# Side-chain swaps in a minibinder against trypanosomatid ribosomal protein L27

The starting design was a 64-residue minibinder that laid two helices against the putative 60S ribosomal protein L27 of Trypanosomatidae.

Target sequence: MKFLKPGKVVIMTSGRYAGKKAVIVQNTDTRNKERPYGHSLLAGIKKYPRKVVRGMSKRSITRRSQVGVFLRVVNHKHFLPTRYNMDLSRELRGRINVSDASKKAKSKQLVKRLFQARYNAGNNRWFFQRLRF

Starting binder sequence: SEEERRERRREDYRERLRNLREFYEVLLEIYAEMESEENRAAIRRLLRRPERIMERVKEKLEAQ

Co-folded model of the target and the binder:
Amino acid sequence: MKFLKPGKVVIMTSGRYAGKKAVIVQNTDTRNKERPYGHSLLAGIKKYPRKVVRGMSKRSITRRSQVGVFLRVVNHKHFLPTRYNMDLSRELRGRINVSDASKKAKSKQLVKRLFQARYNAGNNRWFFQRLRF
Amino acid sequence: SEEERRERRREDYRERLRNLREFYEVLLEIYAEMESEENRAAIRRLLRRPERIMERVKEKLEAQ
Repeated sequence: MKFLKPGKVVIMTSGRYAGKKAVIVQNTDTRNKERPYGHSLLAGIKKYPRKVVRGMSKRSITRRSQVGVFLRVVNHKHFLPTRYNMDLSRELRGRINVSDASKKAKSKQLVKRLFQARYNAGNNRWFFQRLRF
Repeated sequence: SEEERRERRREDYRERLRNLREFYEVLLEIYAEMESEENRAAIRRLLRRPERIMERVKEKLEAQ
């Protein structure tokens, strides 16, 4: 419970995104230790960027470097925290809203831009590593 | 050249192994900290696929 804070990197353990990495954007916790149930808003990787090499055309580099994202409310029992952190609080400051489909789509676009910027800058390398499962 | 292509494939396989080992090590770290069997079982499920992939990649690297 205490380890589920905004910025914590987690691994999905079930569902369509099992094995994929995500970061906690918002945490909604229960104060009751006996409840196995709480949830977090996760911003995660739906599609990892592909490797690029020197000599590729600019178009190919751009296409292969794209990071696909998801933004979902997930029960705490469906992910596990890692030692890694990815602090997006400054960039996200009150801009994430999933109350309806339109606001969620805007929030997902923001997440996409932030993940893409972090990847393009070479930051958070472990988070963006593609694993072939 | 063909030799250059072959070396790039070997390096790609080596990079895959490094990434898989790093991910595998993180899962084991999490596993060691878990107290519930449900969480341990979840980690064990996640470990099976990396293990199989690593074996396959090693075989391909040796065949090169």

In the binder's first helix, Phe23 rested against target Ile11, Leu131 and Phe133, and Ile30 against target Leu80 and Thr82. Flanking them, binder Glu15 and Glu29 formed salt bridges with target Lys51 and Arg83, respectively. The second helix ran from target Leu80 past Thr13 to Phe133, the target's last residue.

All structures and effects reported here were predicted computationally and, though plausible, have not been verified by experiment. Each design was made from and compared with the parent sequence, meaning the best design up to that point.

(1) Binder arginine 49, which lay against target Phe133 from the second helix, was changed to tyrosine. Predicted affinity held steady, and the parent sequence was kept. The tyrosine leaned on target Arg132 instead, apparently trading one contact for another of similar worth.

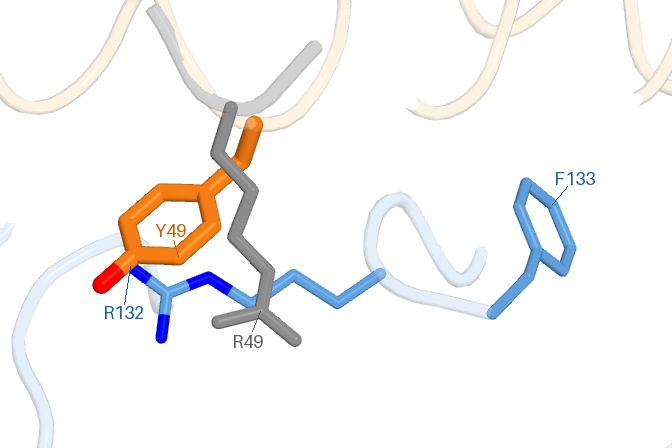
Arginine 49 to tyrosine beside target Arg132 and Phe133, with the old side chain in gray, the new one in orange and target residues in blue. The close-ups each come from a single predicted structure, whose polar contacts are dashed; the text counts only contacts that most of the models share.

(2) One turn further along, binder isoleucine 53, also touching target Phe133, was swapped to tyrosine. This left predicted affinity about where it was, and the swap was set aside. The ring reached both target Arg132 and Phe133, suggesting that there was room for bulk here but little reward for it.

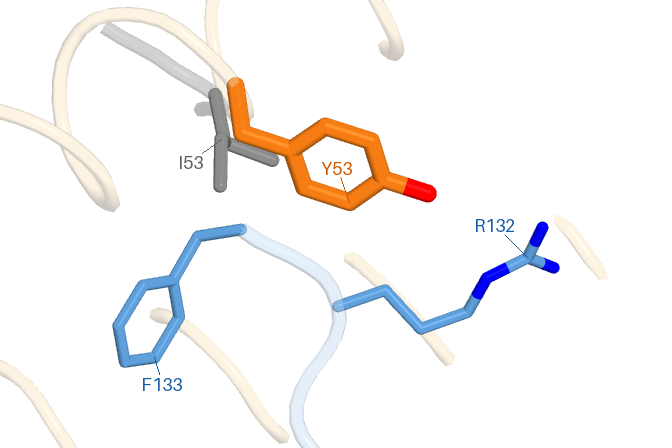
Isoleucine 53 to tyrosine, with target Arg132 and Phe133.

(3) In the loop between the binder's helices, methionine 34, which only grazed target Leu80, was changed to tryptophan. Predicted affinity fell, and the swap was dropped. The binder could not be placed reliably, so no new contacts could be read. A large, rigid ring may have been harder to accommodate at the turn than flexible methionine.

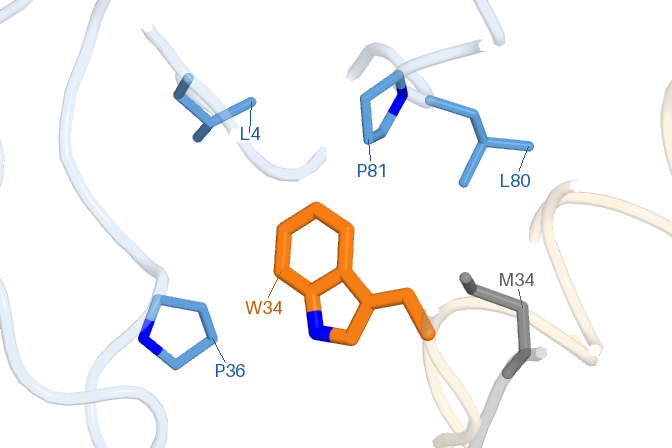
Methionine 34 to tryptophan, with target Leu4, Pro36, Leu80 and Pro81.

(4) Binder arginine 49, the second-helix neighbor of target Phe133, was cut back to alanine. Predicted affinity was essentially unchanged, and the parent sequence stood. Alanine made no lasting contact with the target, which implied that the arginine's contact contributed little in this background.

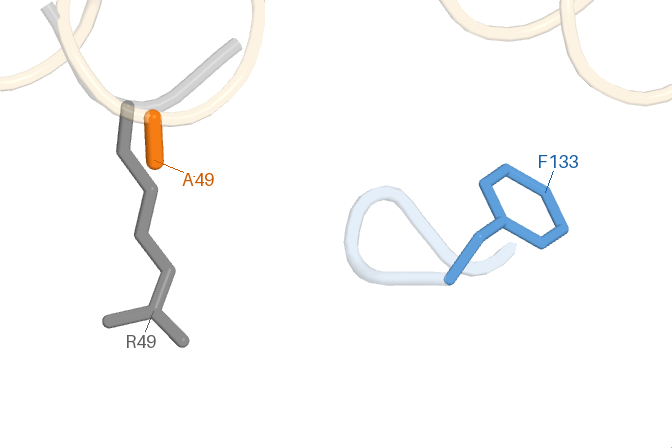
Arginine 49 to alanine, with target Phe133.

(5) In the binder's first helix, glutamate 22, which rested on target Trp126, was changed to threonine. There was no appreciable shift in predicted affinity, so glutamate stayed. Threonine met the same ring, and the contact seemed to need neither a long side chain nor a negative charge.

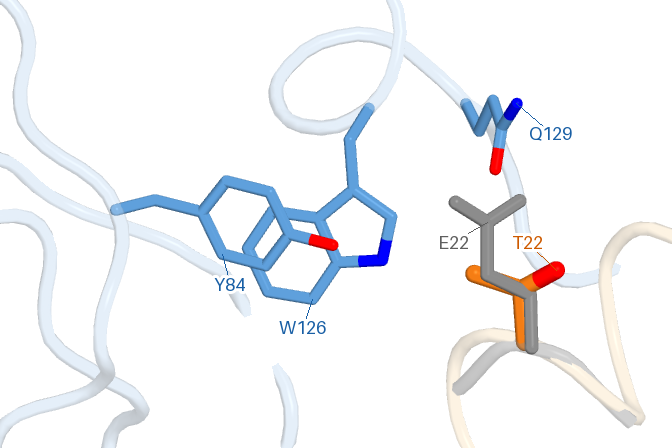
Glutamate 22 to threonine, with target Tyr84, Trp126 and Gln129.

(6) Binder isoleucine 43, seated against target Leu80 from the second helix, was swapped to lysine. Predicted affinity fell sharply, and the swap was rejected. No dependable arrangement of the complex emerged. A likely reason was that a charged group, costly to remove from water, had replaced the leucine's nonpolar partner.

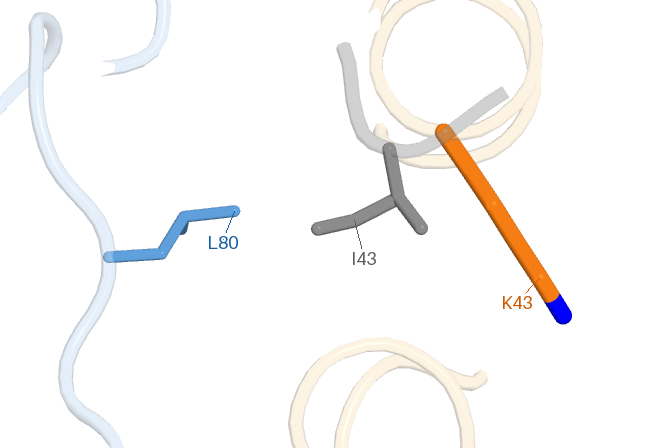
Isoleucine 43 to lysine, overlaid on the parent's pose, with target Leu80.

(7) Early in the binder's second helix, asparagine 39, which also touched target Leu80, was changed to lysine. Predicted affinity rose sharply, and this design became the parent sequence. Lys39 lay along target Lys77 and Leu80 and hydrogen-bonded to the backbone of target His76. Its long hydrocarbon stem probably preserved the packing while carrying the amino group to a backbone oxygen beyond asparagine's reach.

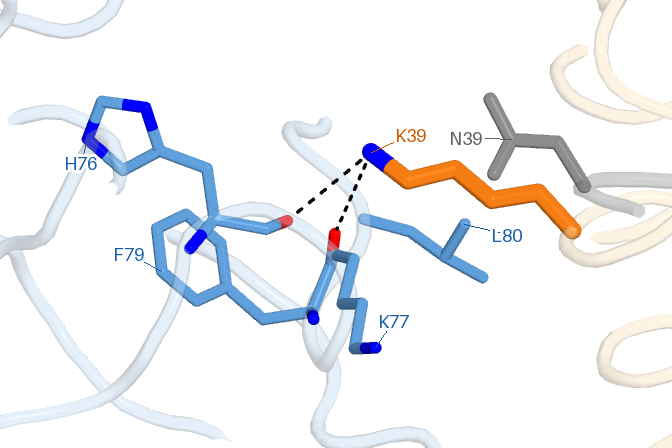
Asparagine 39 to lysine, with target His76, Lys77, Phe79 and Leu80.

(8) Three binder swaps came together: arginine 16 to glutamine in the first helix, and isoleucine 53 to valine and glutamate 62 to alanine in the second. In the parent sequence, Arg16 and Ile53 touched target Phe133, while Glu62 had no stable target partner. Predicted affinity rose, and all three were carried forward. Gln16 lay against target Arg132 and hydrogen-bonded to its backbone and side chain, Val53 stayed on Phe133, and Ala62 remained unengaged. Binder Arg49 and Pro50 gained contact with target Phe133 as binder Val57 lost it, and binder Leu20 left target Leu131. A neutral hydrogen-bonding group plausibly suited the positive Arg132 better than another arginine did, but no single swap could be credited.

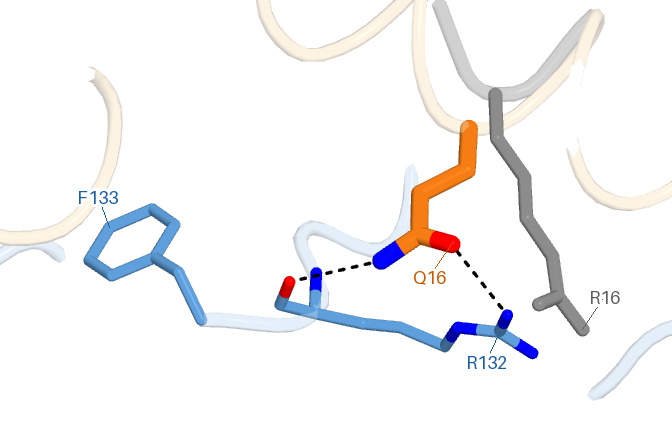
Arginine 16 to glutamine, with target Arg132 and Phe133.

(9) Binder leucine 27, in the first helix against Ile11 of a target strand, was changed to lysine. A steep fall in predicted affinity followed, and leucine was retained. The binder's position became uncertain, perhaps because the nonpolar Ile11 offered nothing to compensate a partly buried charge.

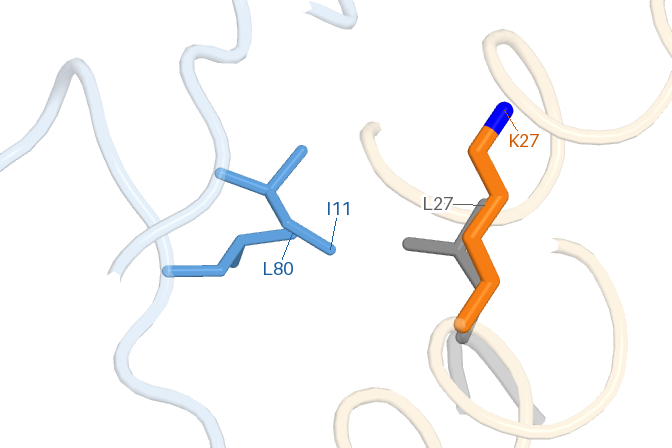
Leucine 27 to lysine, overlaid on the parent's pose, with target Ile11 and Leu80.

(10) This design combined binder glutamate 15 to glutamine, glutamate 22 to aspartate and arginine 49 to isoleucine. In the first helix, Glu15 had formed a salt bridge with target Lys51, and Glu22 had paired with target Arg125, touched Trp126 and hydrogen-bonded to Gln129. In the second, Arg49 had rested on target Phe133. Predicted affinity stayed about level, and none of the swaps was kept. Gln15 lost steady contact, Asp22 hydrogen-bonded to target Trp126, and Ile49 merely brushed target Ala18, Gly19 and Arg132. Binder Leu20 regained target Leu131, while binder Pro50 left Phe133. The salt bridges appeared dispensable, although gains and losses could have canceled.

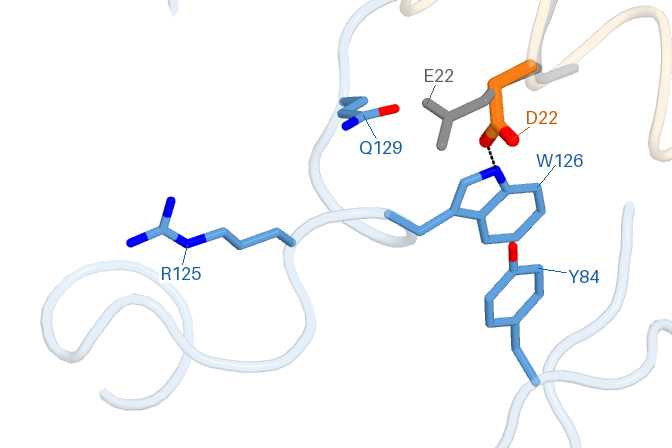
Glutamate 22 to aspartate, with target Tyr84, Arg125, Trp126 and Gln129.

(11) Binder glutamine 16 was returned to arginine, alongside lysine 39 to arginine and leucine 46 to isoleucine in the second helix. Gln16 had hydrogen-bonded to target Arg132, Lys39 had done so to the backbone of target His76 and Phe79, and Leu46 had touched target Thr13. Together the swaps made predicted affinity fall sharply, and they were discarded. Arg16 kept the backbone bond but brought its charge close to that of target Arg132. Arg39 held on to target Phe79 and Leu80 but lost His76 and Lys77, and Ile46 still met Thr13. Charge repulsion and a poorer fit at position 39 were both plausible causes, though the three swaps could not be separated.

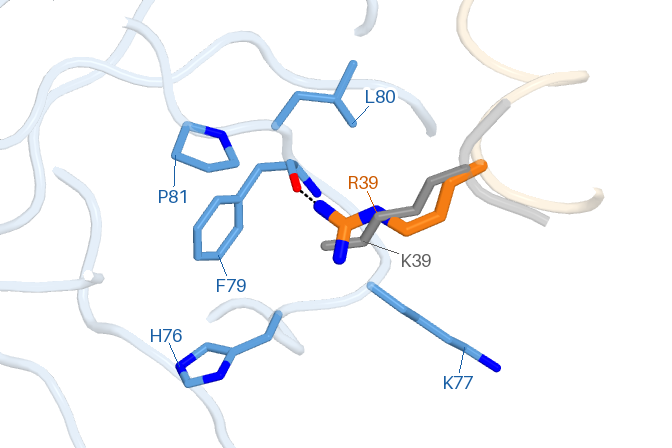
Lysine 39 to arginine, with target His76, Lys77, Phe79, Leu80 and Pro81.

(12) Binder arginine 14, a first-helix residue without a regular target contact, was swapped to glutamate. Predicted affinity hardly moved, and the parent sequence remained. Glutamate found no partner either, so the reversed charge was probably too far from the target to matter.

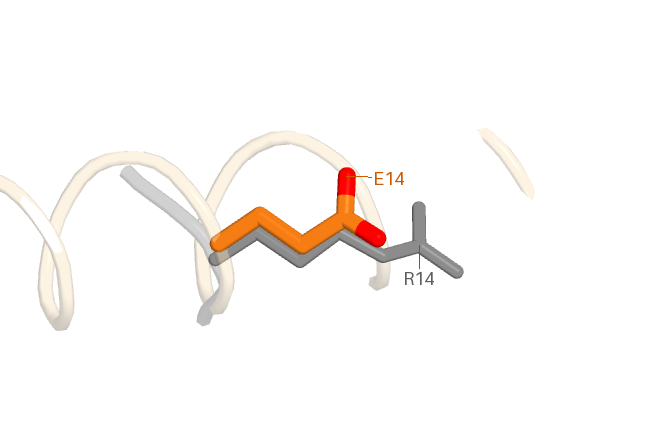
Arginine 14 to glutamate, with no target residue near enough to be drawn.

(13) Binder isoleucine 30, which covered target Leu80 and Thr82 from the first helix, was changed to arginine. Predicted affinity fell a long way, and the swap was not kept. No trustworthy placement of the binder was obtained. As at position 43, a long charged side chain seemed a poor substitute for compact nonpolar packing against Leu80.

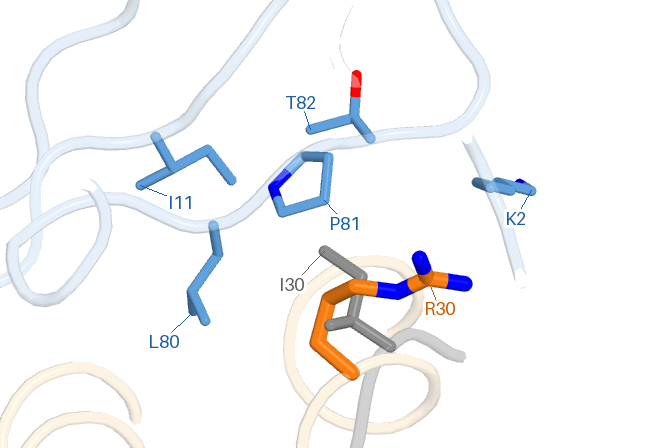
Isoleucine 30 to arginine, with target Lys2, Ile11, Leu80, Pro81 and Thr82.

(14) In the binder's first helix, asparagine 19, which touched and hydrogen-bonded to target Gln129, was changed to tryptophan. The result was a fall in predicted affinity, so asparagine stayed. Tryptophan kept both interactions with Gln129 and spread onto target Arg125 and Trp126, while binder Leu20 picked up target Leu131. These broader contacts did not explain the loss.

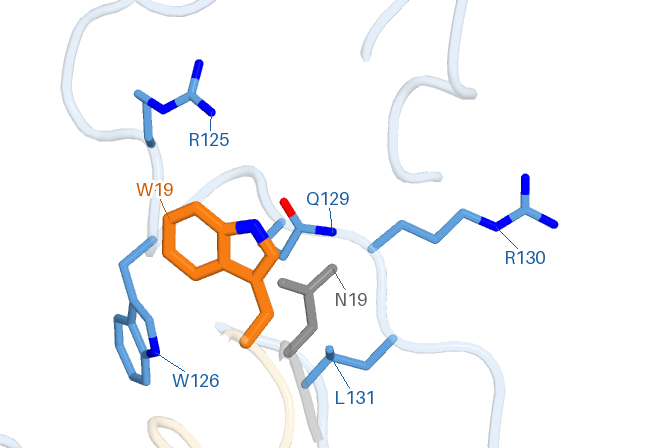
Asparagine 19 to tryptophan, with target Arg125, Trp126, Gln129, Arg130 and Leu131.

(15) Binder phenylalanine 23, nestled among target Ile11, Leu131 and Phe133 from the first helix, was swapped to lysine. Predicted affinity fell steeply, and the parent sequence was kept. Lysine still touched Leu131 and hydrogen-bonded to the backbone of target Arg130, but lost Ile11 and Phe133. Binder Tyr24 engaged target Leu131 and Arg132, while binder Asp12, Leu20 and Glu22 lost contacts with target Lys51, Phe133 and Trp126, respectively. The rearranged interface apparently could not make up for removing an aromatic ring from this hydrophobic cluster.

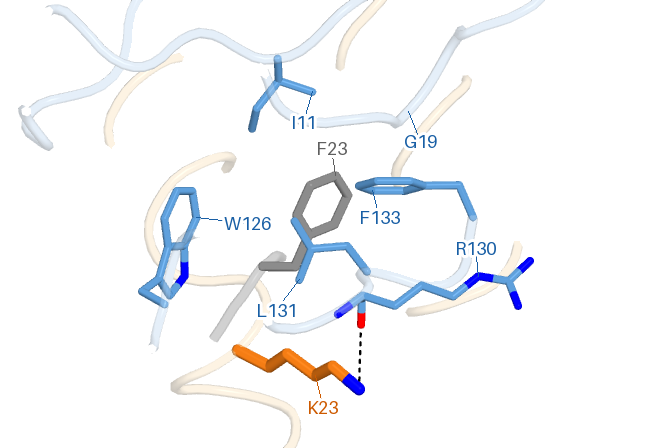
Phenylalanine 23 to lysine, with target Ile11, Gly19, Trp126, Arg130, Leu131 and Phe133.

(16) Binder leucine 27, the first-helix partner of target Ile11, was changed to tyrosine. The fall in predicted affinity was large, and leucine was again retained. The complex had no well-defined arrangement. Taken with the lysine result, this suggested a snug nonpolar site that accepted neither a charge nor a bigger ring with a polar tip.

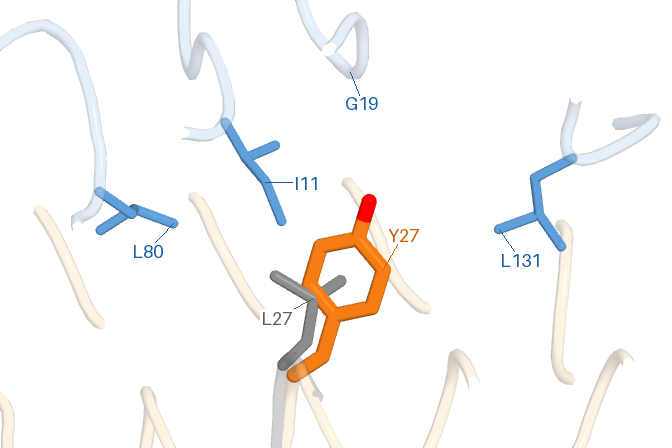
Leucine 27 to tyrosine, with target Ile11, Gly19, Leu80 and Leu131.

(17) Binder valine 53, against target Phe133 in the second helix, was shortened to alanine. Predicted affinity rose, making this design the parent sequence. Ala53 still touched Phe133. Binder Arg49 now lay against target Ala18 and hydrogen-bonded to its backbone, while binder Leu46 left target Thr13. The helix may have settled into a more favorable position, although the earlier tolerance of tyrosine argued against simple crowding.

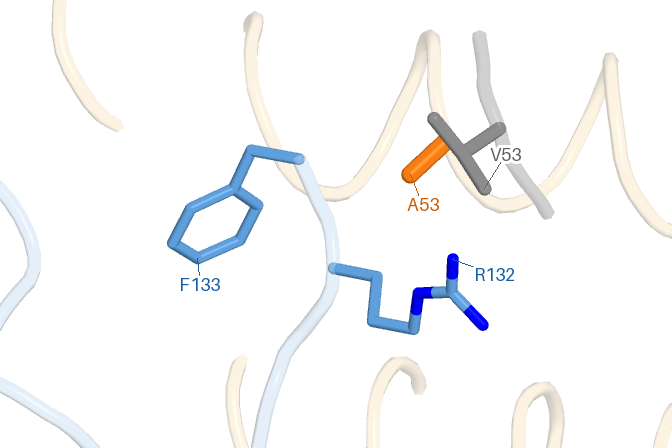
Valine 53 to alanine, with target Arg132 and Phe133.

(18) Binder alanine 53, whose methyl group met target Phe133, was changed to glycine. Predicted affinity neither rose nor fell appreciably, and alanine was kept. Glycine only skimmed target Arg132 and Phe133, and binder Leu20 gained contact with target Leu131. Direct packing from position 53 therefore seemed to matter little.

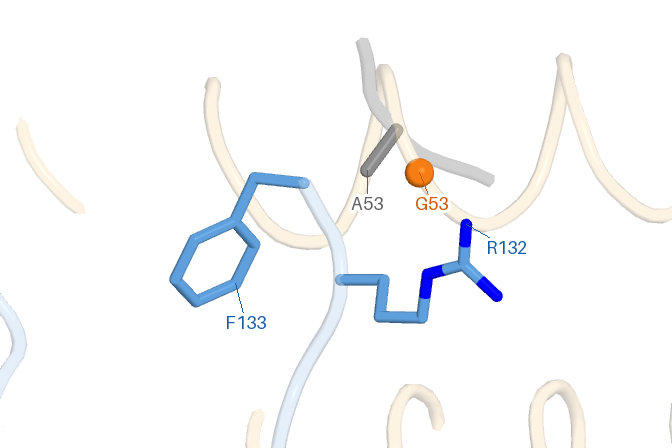
Alanine 53 to glycine, with target Arg132 and Phe133.

Design 17 was the best overall, with a confidently modelled interface and a predicted affinity far above that of the start. It differed from the start by arginine 16 to glutamine, asparagine 39 to lysine, isoleucine 53 to alanine and glutamate 62 to alanine.

Final binder sequence: SEEERRERRREDYREQLRNLREFYEVLLEIYAEMESEEKRAAIRRLLRRPERAMERVKEKLAAQ

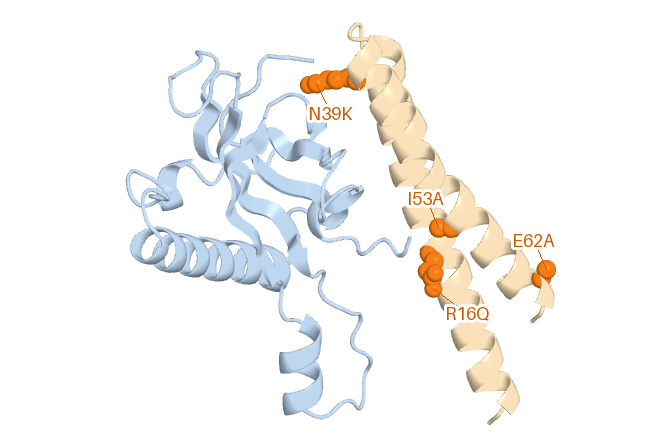
The whole final complex, with the target in pale blue, the binder in pale orange and side chains that differ from the start as orange spheres.

Against this target, the predictions favored a hydrophobic center: an aromatic ring at binder position 23 for target Ile11, Leu131 and Phe133, leucine at 27 near target Ile11, and isoleucines at 30 and 43 for target Leu80. At the edge of that patch, they favored lysine at 39, able to lie along Leu80 and donate hydrogen bonds to the target backbone at His76 and Phe79. Near target Phe133 they favored a small residue at 53, with alanine and glycine about equal. Neutral glutamine at 16 had weaker support, since it was changed only alongside other swaps and was not among the final design's contacts.

Binder positions 14, 22 and 49 tolerated the replacements tried. The changes to avoid, according to the predictions, were a positive charge at 23, 27, 30 or 43, tyrosine at 27, tryptophan at 19 or 34, and the combination of arginines at 16 and 39 with isoleucine at 46.